# Mutating an antibody Fv against ferrous iron transport protein A

The target was ferrous iron transport protein A from Georgenia (residues unprefixed): MKLSDCRRGASVRVLGVDVAEHARLRIEEMGLRPGAVVRVTHLAAFGGVVVAAGGARVGLDAATARRVRTEPAPERNR

The starting Fv, numbered sequentially along its heavy (H:) and light (L:) chains, was: VH: QVQLVQSGAEVKKPGASVKVSCKAFGYTFTDSAIHWVRQAPGQGLEWVGWIMPEVGVTNYAQKFQGRVTMTRDTSISTAYMELSRLRSDDTAVYYCAREGPKKEALDIWGQGTMVTVSS VL: DIQMTQSPSSVSASVGDRVTIACRASESVDNYLNWYQQRPGKAPQLLIYAASKLHSGVPSRFSGSGSGTDFTLTINSLQPEDFATYYCQQLAILGHTFGGGTKLEIK

A model of the two together, with the target as the first chain:
């Protein structure tokens, strides 16, 4: 499942980012490393996605969001 | 009518800052991203960065990281770009442009703001 | 950042000619490639998005093709209003980089 396919409020684990190494490393440094759990906080009408990653908000354009592979992750208990 | 209207031309000295505004008309400002693109005289287009107006999240080109700040005021449908520590090679026309729904493309452009940096 | 290389940097052509402009990306951008037209003294205008889709109001003499790294803008039967500078832009990966432009001049 791609990050772009996730619903608002979903918690997902990053499996990887399907781009070349230099761009991949920059996206991973933003908090989207393999194994990271992120929560989708906003889906913009233009196709952009905002996630919460390690206490920071990370905004991605639609095309980048389509290249982030994810799987469902357990939501934090409240 | 959908349009972006930018603030007027600026003349600055090296070391100063400039803040350019971009007011949106005719669409829901918070539904789109706003990109900033510049063009030095006789040169091509150079992407500066973008902002998601609804949430205020930004991304900047590496070249401008640390010198550019993009903000917005959603109450007046206006985006801003501020560039600090200006130097002569920052002389350019600065455009704002909308990334609208469904196209992943810059489908509406402002008229441009000439910023001249000279000593 | 992804490098976008346009060729040629300029071309001279006559009304009625067919012109082809190339754009090459340093790594795959899939089909997230846009073309813009800029007339002298004016802001750019969107021409083609998603490599091959015409923006609303764009004449059918314009066409785009390609995917991955190699892209082409074709103008069939040039009209006087087509003499402008053309830019490609990738929107697939952070940086959203533009090609260097192709100036199309009347012969």
């Amino acid at each position: 499942m791609k990050l772009s396919d996730c619903r608002r409020g979903a918690s997902v684990r990053v499996l990887g980012v399907d781009v070349a190494e230099h761009a991949r490393l920059r996206i991973e440094e933003m908090g989207l490393r393999p194994g990271a759990v992120v929560r989708v906080t906003h889906l913009a009408a233009f196709g952009g996605v905002v996630v919460a990653a390690g206490g920071a908000r990370v905004g991605l354009d639609a095309a980048t969001a389509r290249r982030v592979r994810t799987e469902p992750a357990p939501e934090r208990n409240r | 009518q959908v349009q972006l209207v930018q603030s007027g031309a600026e003349v600055k000295k090296p070391g100063a800052s400039v803040k350019v505004s971009c007011k949106a008309f005719g669409y829901t400002f918070t539904d789109s991203a706003i990109h900033w693109v510049r063009q030095a005289p006789g040169q091509g287009l150079e992407w500066v960065g973008w902002i998601m107006p609804e949430v205020g999240v930004t991304n900047y080109a590496q070249k401008f990281q640390g010198r550019v700040t993009m903000t917005r005021d959603t109450s007046i449908s206006t985006a801003y770009m501020e560039l600090s520590r200006l130097r002569s090679d920052d002389t350019a026309v600065y455009y704002c442009a909308r990334e609208g729904p469904k196209k992943e493309a810059l489908d509406i452009w402002g008229q441009g703001t000439m910023v001249t940096v000279s000593s | 950042d992804i490098q976008m290389t346009q060729s040629p940097s300029s071309v001279s052509a006559s009304v009625g000619d067919r012109v082809t402009i190339a754009c090459r990306a340093s790594e795959s951008v899939d089909n997230y490639l846009n073309w813009y037209q800029q007339r002298p003294g004016k802001a750019p205008q969107l021409l083609i998005y998603a490599a091959s889709k015409l923006h609303s109001g764009v004449p059918s003499r314009f066409s785009g093709s390609g995917s991955g790294t190699d892209f082409t803008l074709t103008i069939n039967s040039l009209q006087p209003e087509d003499f402008a500078t053309y830019y490609c832009q990738q929107l697939a990966i952070l940086g959203h980089t533009f090609g260097g432009g192709t100036k199309l001049e009347i012969k």

The effect of each mutation was inferred from predicted complexes, so structures and outcomes alike were computed, not measured.

## H:V55Y + L:I93W

The candidate carrying H:V55Y + L:I93W was far less likely to bind than the starting template, by the model. H:V55 had rested against target H42 and hydrogen-bonded through its backbone to R57, while L:I93 lay against V19. The aromatic replacements may have been too bulky, but no reliable pose emerged to show whether either was at fault.

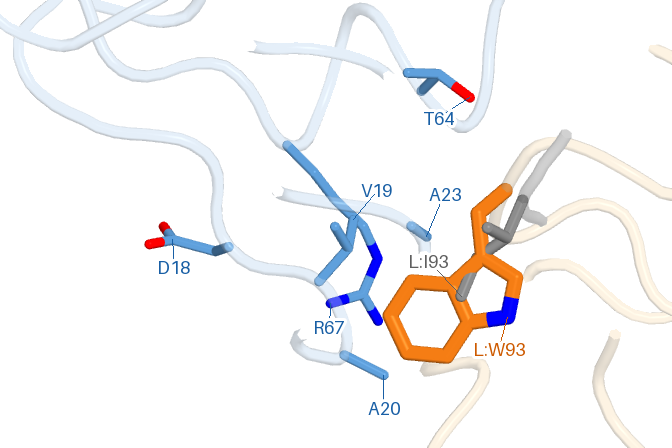
L:I93W near target D18, V19, A20, A23, T64 and R67, with the old side chain gray, the new one orange and target residues blue. Here and below, any dashes link polar atoms that lie close in one sampled model; the description keeps to bonds found in a majority of the models.

## H:D31Y + H:N59E

With H:D31Y + H:N59E, predicted binding became much less likely. H:D31 had touched A45 and shared a backbone hydrogen bond with F46, and H:N59 had bonded to the backbone of G59. The mutant could not be placed with confidence, leaving the cause unresolved and the template unchanged.

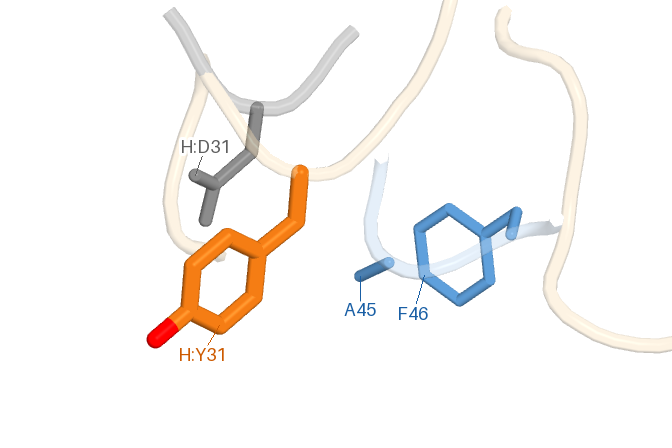
H:D31Y beside target A45 and F46.

## L:Y32D

L:Y32D made the Fv more likely to bind, by the model. This CDR-L1 tyrosine had lain against A63 and R66, hydrogen-bonding to the latter. Aspartate formed salt bridges with both R66 and R67, suggesting that the adjacent arginines preferred a negative charge to a ring. Elsewhere, H:P101 reached A45 and L:L94 reached R26, while L:H96 left D61. This candidate became the template.

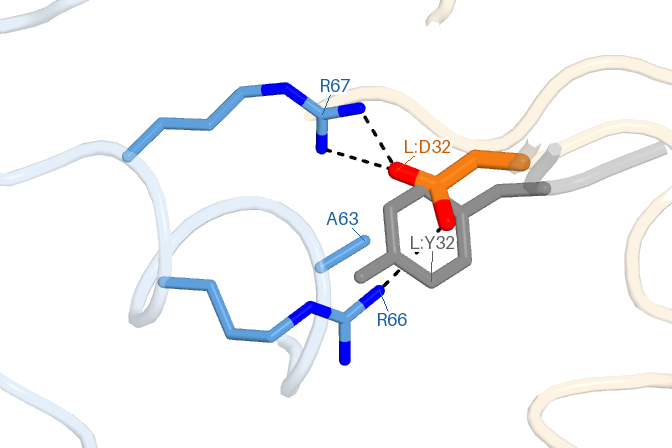
L:Y32D with target A63, R66 and R67.

## H:V57Y

The model judged H:V57Y less likely to bind, and it was dropped. Valine in CDR-H2 had sat against the strand residues V50 and R57. Tyrosine instead met V58 and G59, hydrogen-bonding to the G59 backbone. The larger ring probably displaced its neighbors, since H:W50 lost G59 and H:V55 lost its bond to R57. H:P101 also left A45.

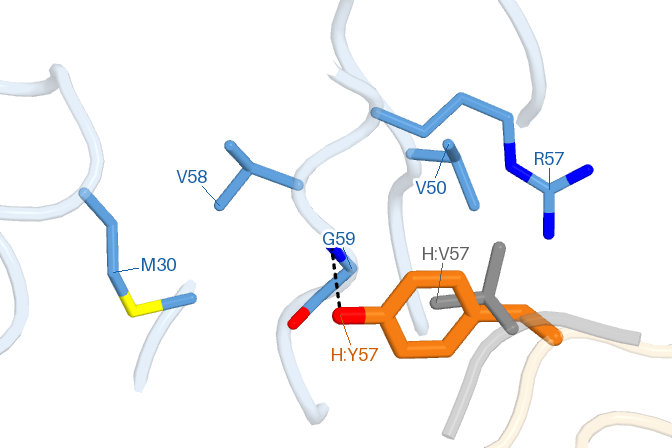
H:V57Y among target M30, V50, R57, V58 and G59.

## H:G100D + L:D32Y

Combining H:G100D + L:D32Y left the Fv far less likely to bind in the prediction. The pose changed: the restored tyrosine met R8, R39 and R78, whereas aspartate had paired with R66 and R67. H:G100 had grazed F46, but H:D100 found no stable partner. Because this rejected candidate differed from the starting Fv only by H:G100D, the new CDR-H3 aspartate was the likely cause of the move.

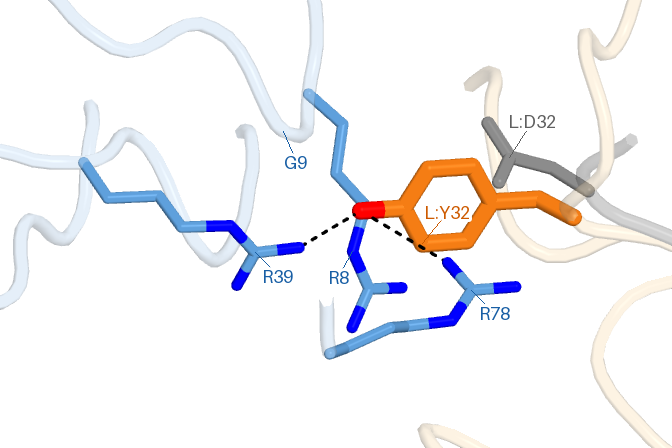
L:D32Y with target R8, G9, R39 and R78, the old binder superimposed on the new pose.

## H:V55M + H:P101M

H:V55M + H:P101M lowered the modelled likelihood of binding and was not kept. H:M55 touched H42 and V50 but lacked valine's backbone bond to R57, and H:M101 simply took over proline's contact with A45. Meanwhile H:W50 separated from F46, an aromatic contact that the flexible methionines may not have made up for.

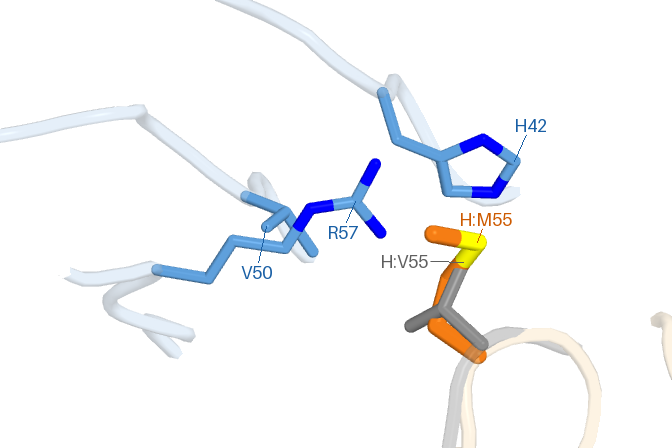
H:V55M beside target H42, V50 and R57.

## L:A92T

After L:A92T, binding was less likely, by the model, so alanine stayed. This CDR-L3 residue had only brushed T64, and threonine made similarly faint contact with D61 and T64. H:P101 lost A45, but these small differences did not clearly explain the result.

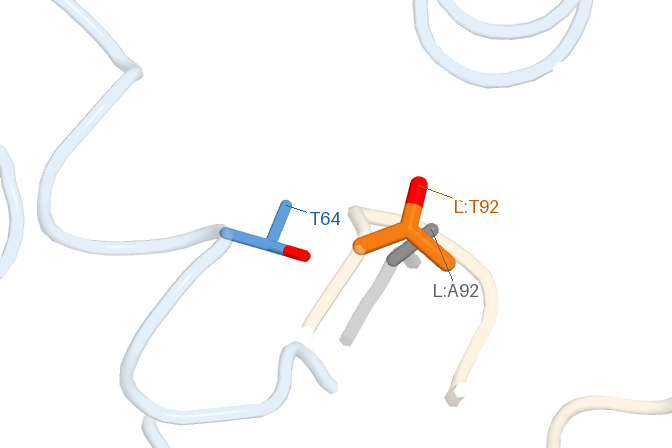
L:A92T next to target T64.

## H:V57I + L:V29Q

The H:V57I + L:V29Q candidate was predicted to be less likely to bind. Isoleucine preserved the contacts with V50 and R57. L:Q29, however, lost valine's backbone hydrogen bond to R67 and only skimmed V19, A20 and R67. The salt bridge from L:D30 to R67 disappeared too, suggesting a disturbed CDR-L1. Since H:V55 also lost its bond to R57 and H:P101 left A45, either mutation could have contributed. Neither was retained.

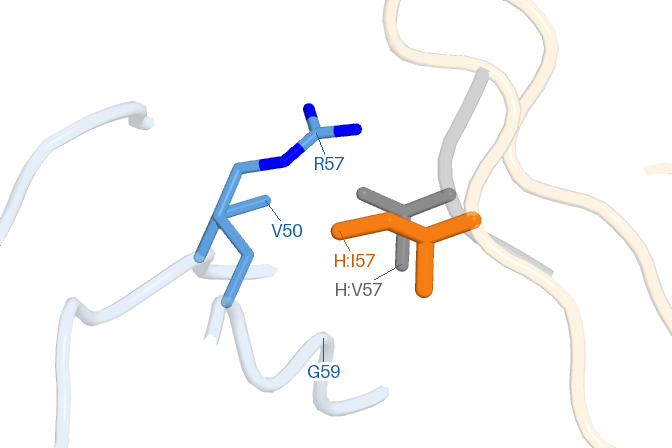
H:V57I with target V50, R57 and G59.

## H:E54S + L:I93V

By the model, H:E54S + L:I93V made binding far less likely. In the template, H:E54 touched and hydrogen-bonded to H42, while L:I93 lay against I27 and T64, with a backbone bond to T64. Shortening both side chains may have loosened separate footholds at once, although the discarded mutant gave no dependable pose to inspect.

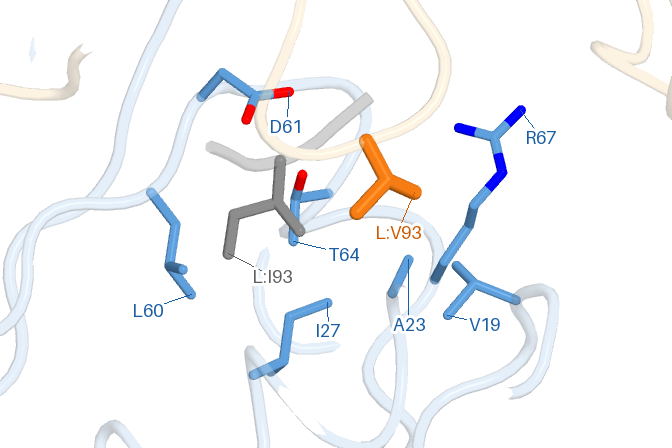
L:I93V among target V19, A23, I27, L60, D61, T64 and R67.

## L:I93Q + L:L94F

L:I93Q + L:L94F yielded a candidate less likely to bind, according to the model. Glutamine gave up I27 and T64 to touch L60 and hydrogen-bond to the G59 backbone. Phenylalanine kept leucine's contacts with R26 and M30 and added I27. Across the interface, H:W50 lost F46 and H:P101 lost A45, so rearranging CDR-L3 may have compromised the heavy chain's fit. The template stood.

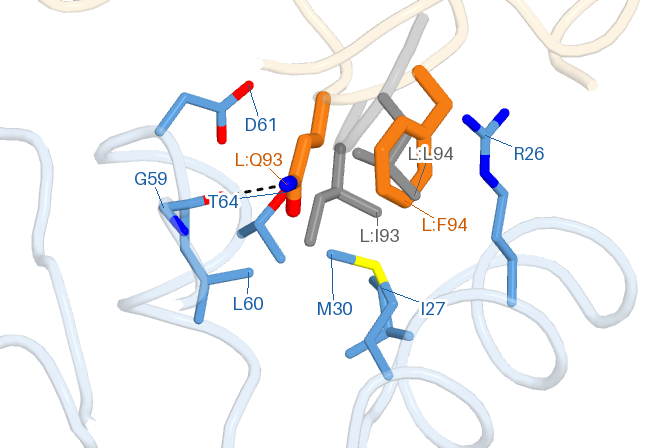
L:I93Q + L:L94F with target R26, I27, M30, G59, L60, D61 and T64.

## H:E99H + H:E104Q

The model judged H:E99H + H:E104Q more likely to bind. Histidine maintained glutamate's contact with F46. H:Q104 exchanged a contact with A62 and a salt bridge to R66 for contacts with D61 and A63, including a hydrogen bond to D61. Removing negative charge near this target aspartate plausibly helped, as an amide can donate a hydrogen bond where a carboxylate would be repelled.

L:A92 also gained a backbone bond with T64, and H:V55 settled against V50 and R57 while losing its backbone bond to R57. H:E54 let go of H42. The mutations' separate contributions were unknown, and both entered the template.

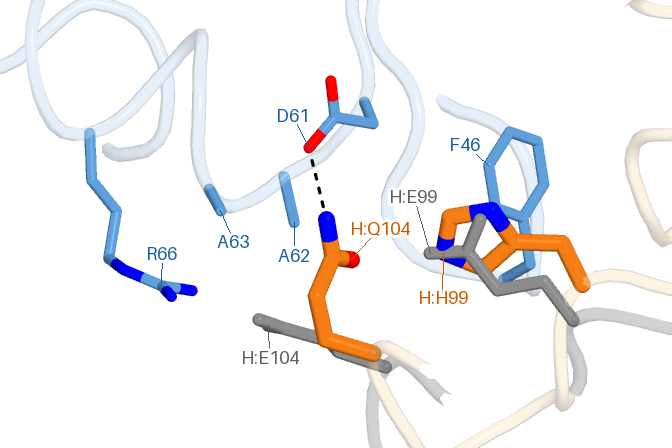
H:E99H + H:E104Q with target F46, D61, A62, A63 and R66.

## H:V55T + L:D30I

With H:V55T + L:D30I, the computed likelihood of binding fell. Threonine kept H42 and regained the backbone bond to R57, but lost valine's packing against V50 and R57. Isoleucine could not replace the salt bridge from L:D30 to R67. H:E54 returned to H42, H:M52 left G59, and H:Q104 traded its D61 bond and A63 contact for a bond to the F46 backbone. Lost nonpolar packing and lost charge pairing were both plausible causes, and the pair was set aside.

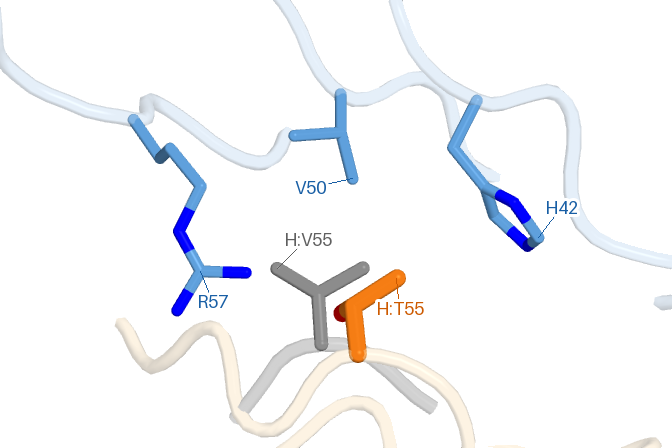
H:V55T near target H42, V50 and R57.

## H:V55Y + L:L91K

An Fv bearing H:V55Y + L:L91K was less likely to bind, by the model, and was not adopted. Tyrosine retained valine's partners and added a hydrogen bond to H42. L:L91 had lightly touched D61 and A63, whereas lysine brought a positive charge close to R66, a likely source of repulsion.

H:N59 and H:Q104 gained bonds to the backbones of G59 and F46, respectively, and H:P101 reached F46. However, H:W50 lost F46, H:V57 lost V50 and H:Q104 lost its D61 bond. That tyrosine could be accommodated here hinted that L:I93W had been its more disruptive partner earlier, though the templates differed.

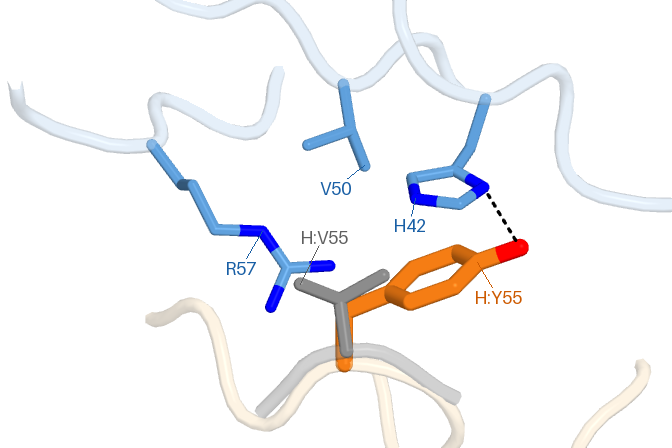
H:V55Y beside target H42, V50 and R57.

## H:G100A + L:H55Q

H:G100A + L:H55Q raised the predicted likelihood of binding, and both were carried forward. Alanine, like glycine, only grazed F46, and neither residue at L:55 engaged the target consistently. H:K102 gained a backbone-to-backbone hydrogen bond with F46, while L:D32 lost its bridge to R67. Alanine restricts backbone motion and may have steadied CDR-H3, but the mutated residues' own contacts did not explain the gain, and neither was tested alone.

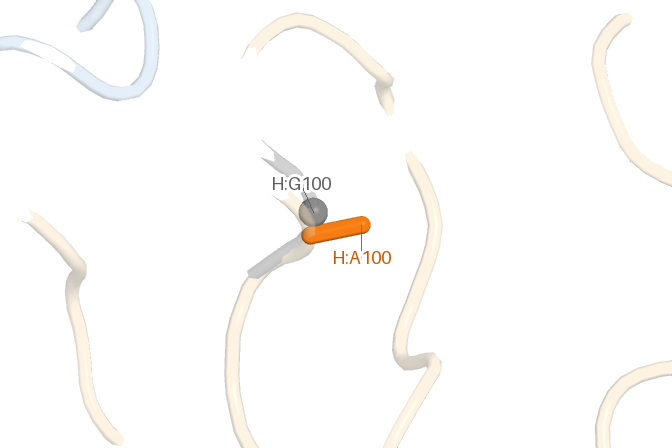
H:G100A, with no target residue near enough to draw.

## L:K53S

L:K53S left the Fv about as likely to bind as before, by the model. Neither lysine nor serine at this CDR-L2 position made lasting contact with the target, consistent with a site outside the interface. The template kept its lysine.

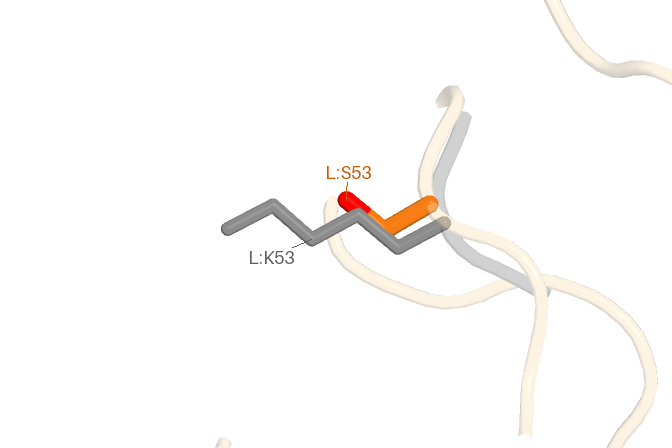
L:K53S, with no target residue within drawing distance.

## L:G95P

Binding was predicted to be less likely with L:G95P, which was rejected. Glycine had no regular partner, whereas proline touched R26. L:I93 gained I27 and T64, and L:L94 gained L60, while H:V57 lost G59. The added contacts did not account for the decline; proline may have forced an unfavorable backbone shape on CDR-L3.

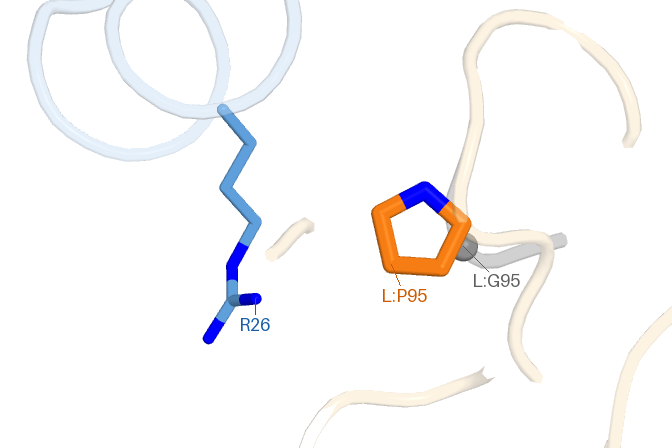
L:G95P next to target R26.

## L:Y32D + H:E99H + H:E104Q + H:G100A + L:H55Q

The best design combined these five mutations. By the model, it was far more likely to bind than the starting Fv, and its interface was predicted with confidence.

Its sequence was: VH: QVQLVQSGAEVKKPGASVKVSCKAFGYTFTDSAIHWVRQAPGQGLEWVGWIMPEVGVTNYAQKFQGRVTMTRDTSISTAYMELSRLRSDDTAVYYCARHAPKKQALDIWGQGTMVTVSS VL: DIQMTQSPSSVSASVGDRVTIACRASESVDNDLNWYQQRPGKAPQLLIYAASKLQSGVPSRFSGSGSGTDFTLTINSLQPEDFATYYCQQLAILGHTFGGGTKLEIK

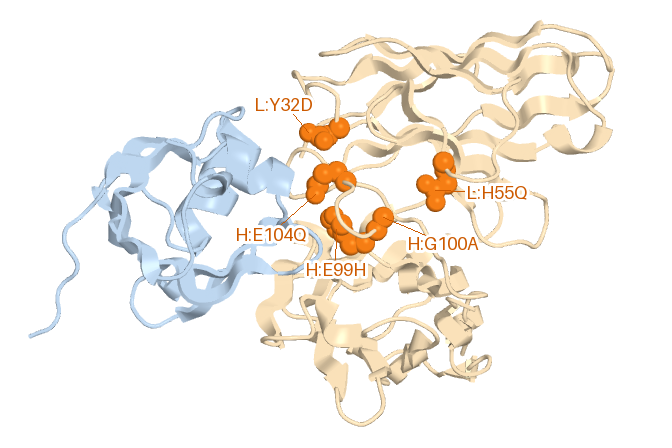
The whole final complex, with the target pale blue, the binder pale orange and the side chains that differ from the start as orange spheres.

The predictions favored a heavy chain that surrounded target F46 with small, aromatic and nonpolar side chains (H:A33, H:W50, H:M52 and H:H99), while H:D31 and H:K102 held its backbone. Compact valines at H:55 and H:57 suited the strand surface around V50 and R57. Near D61, the preference was for hydrogen-bonding groups without negative charge, supplied by H:Q104 and L:H96.

On the light chain, the model favored acids facing the target's arginines: L:D1 at R26, L:D30 at R67 and L:D32 at R66, the last supported by a single mutation. Aliphatic L:I93 and L:L94 covered V19, I27 and M30.

Single mutations argued against tyrosine at H:57, threonine at L:92 and proline at L:95. Paired mutations suggested also avoiding an acid at H:100 and, less directly, a positive charge near R66 or any of the tested replacements for H:V55 and L:I93. New local contacts often failed to improve predicted binding when established ones around F46, D61 or R67 were lost.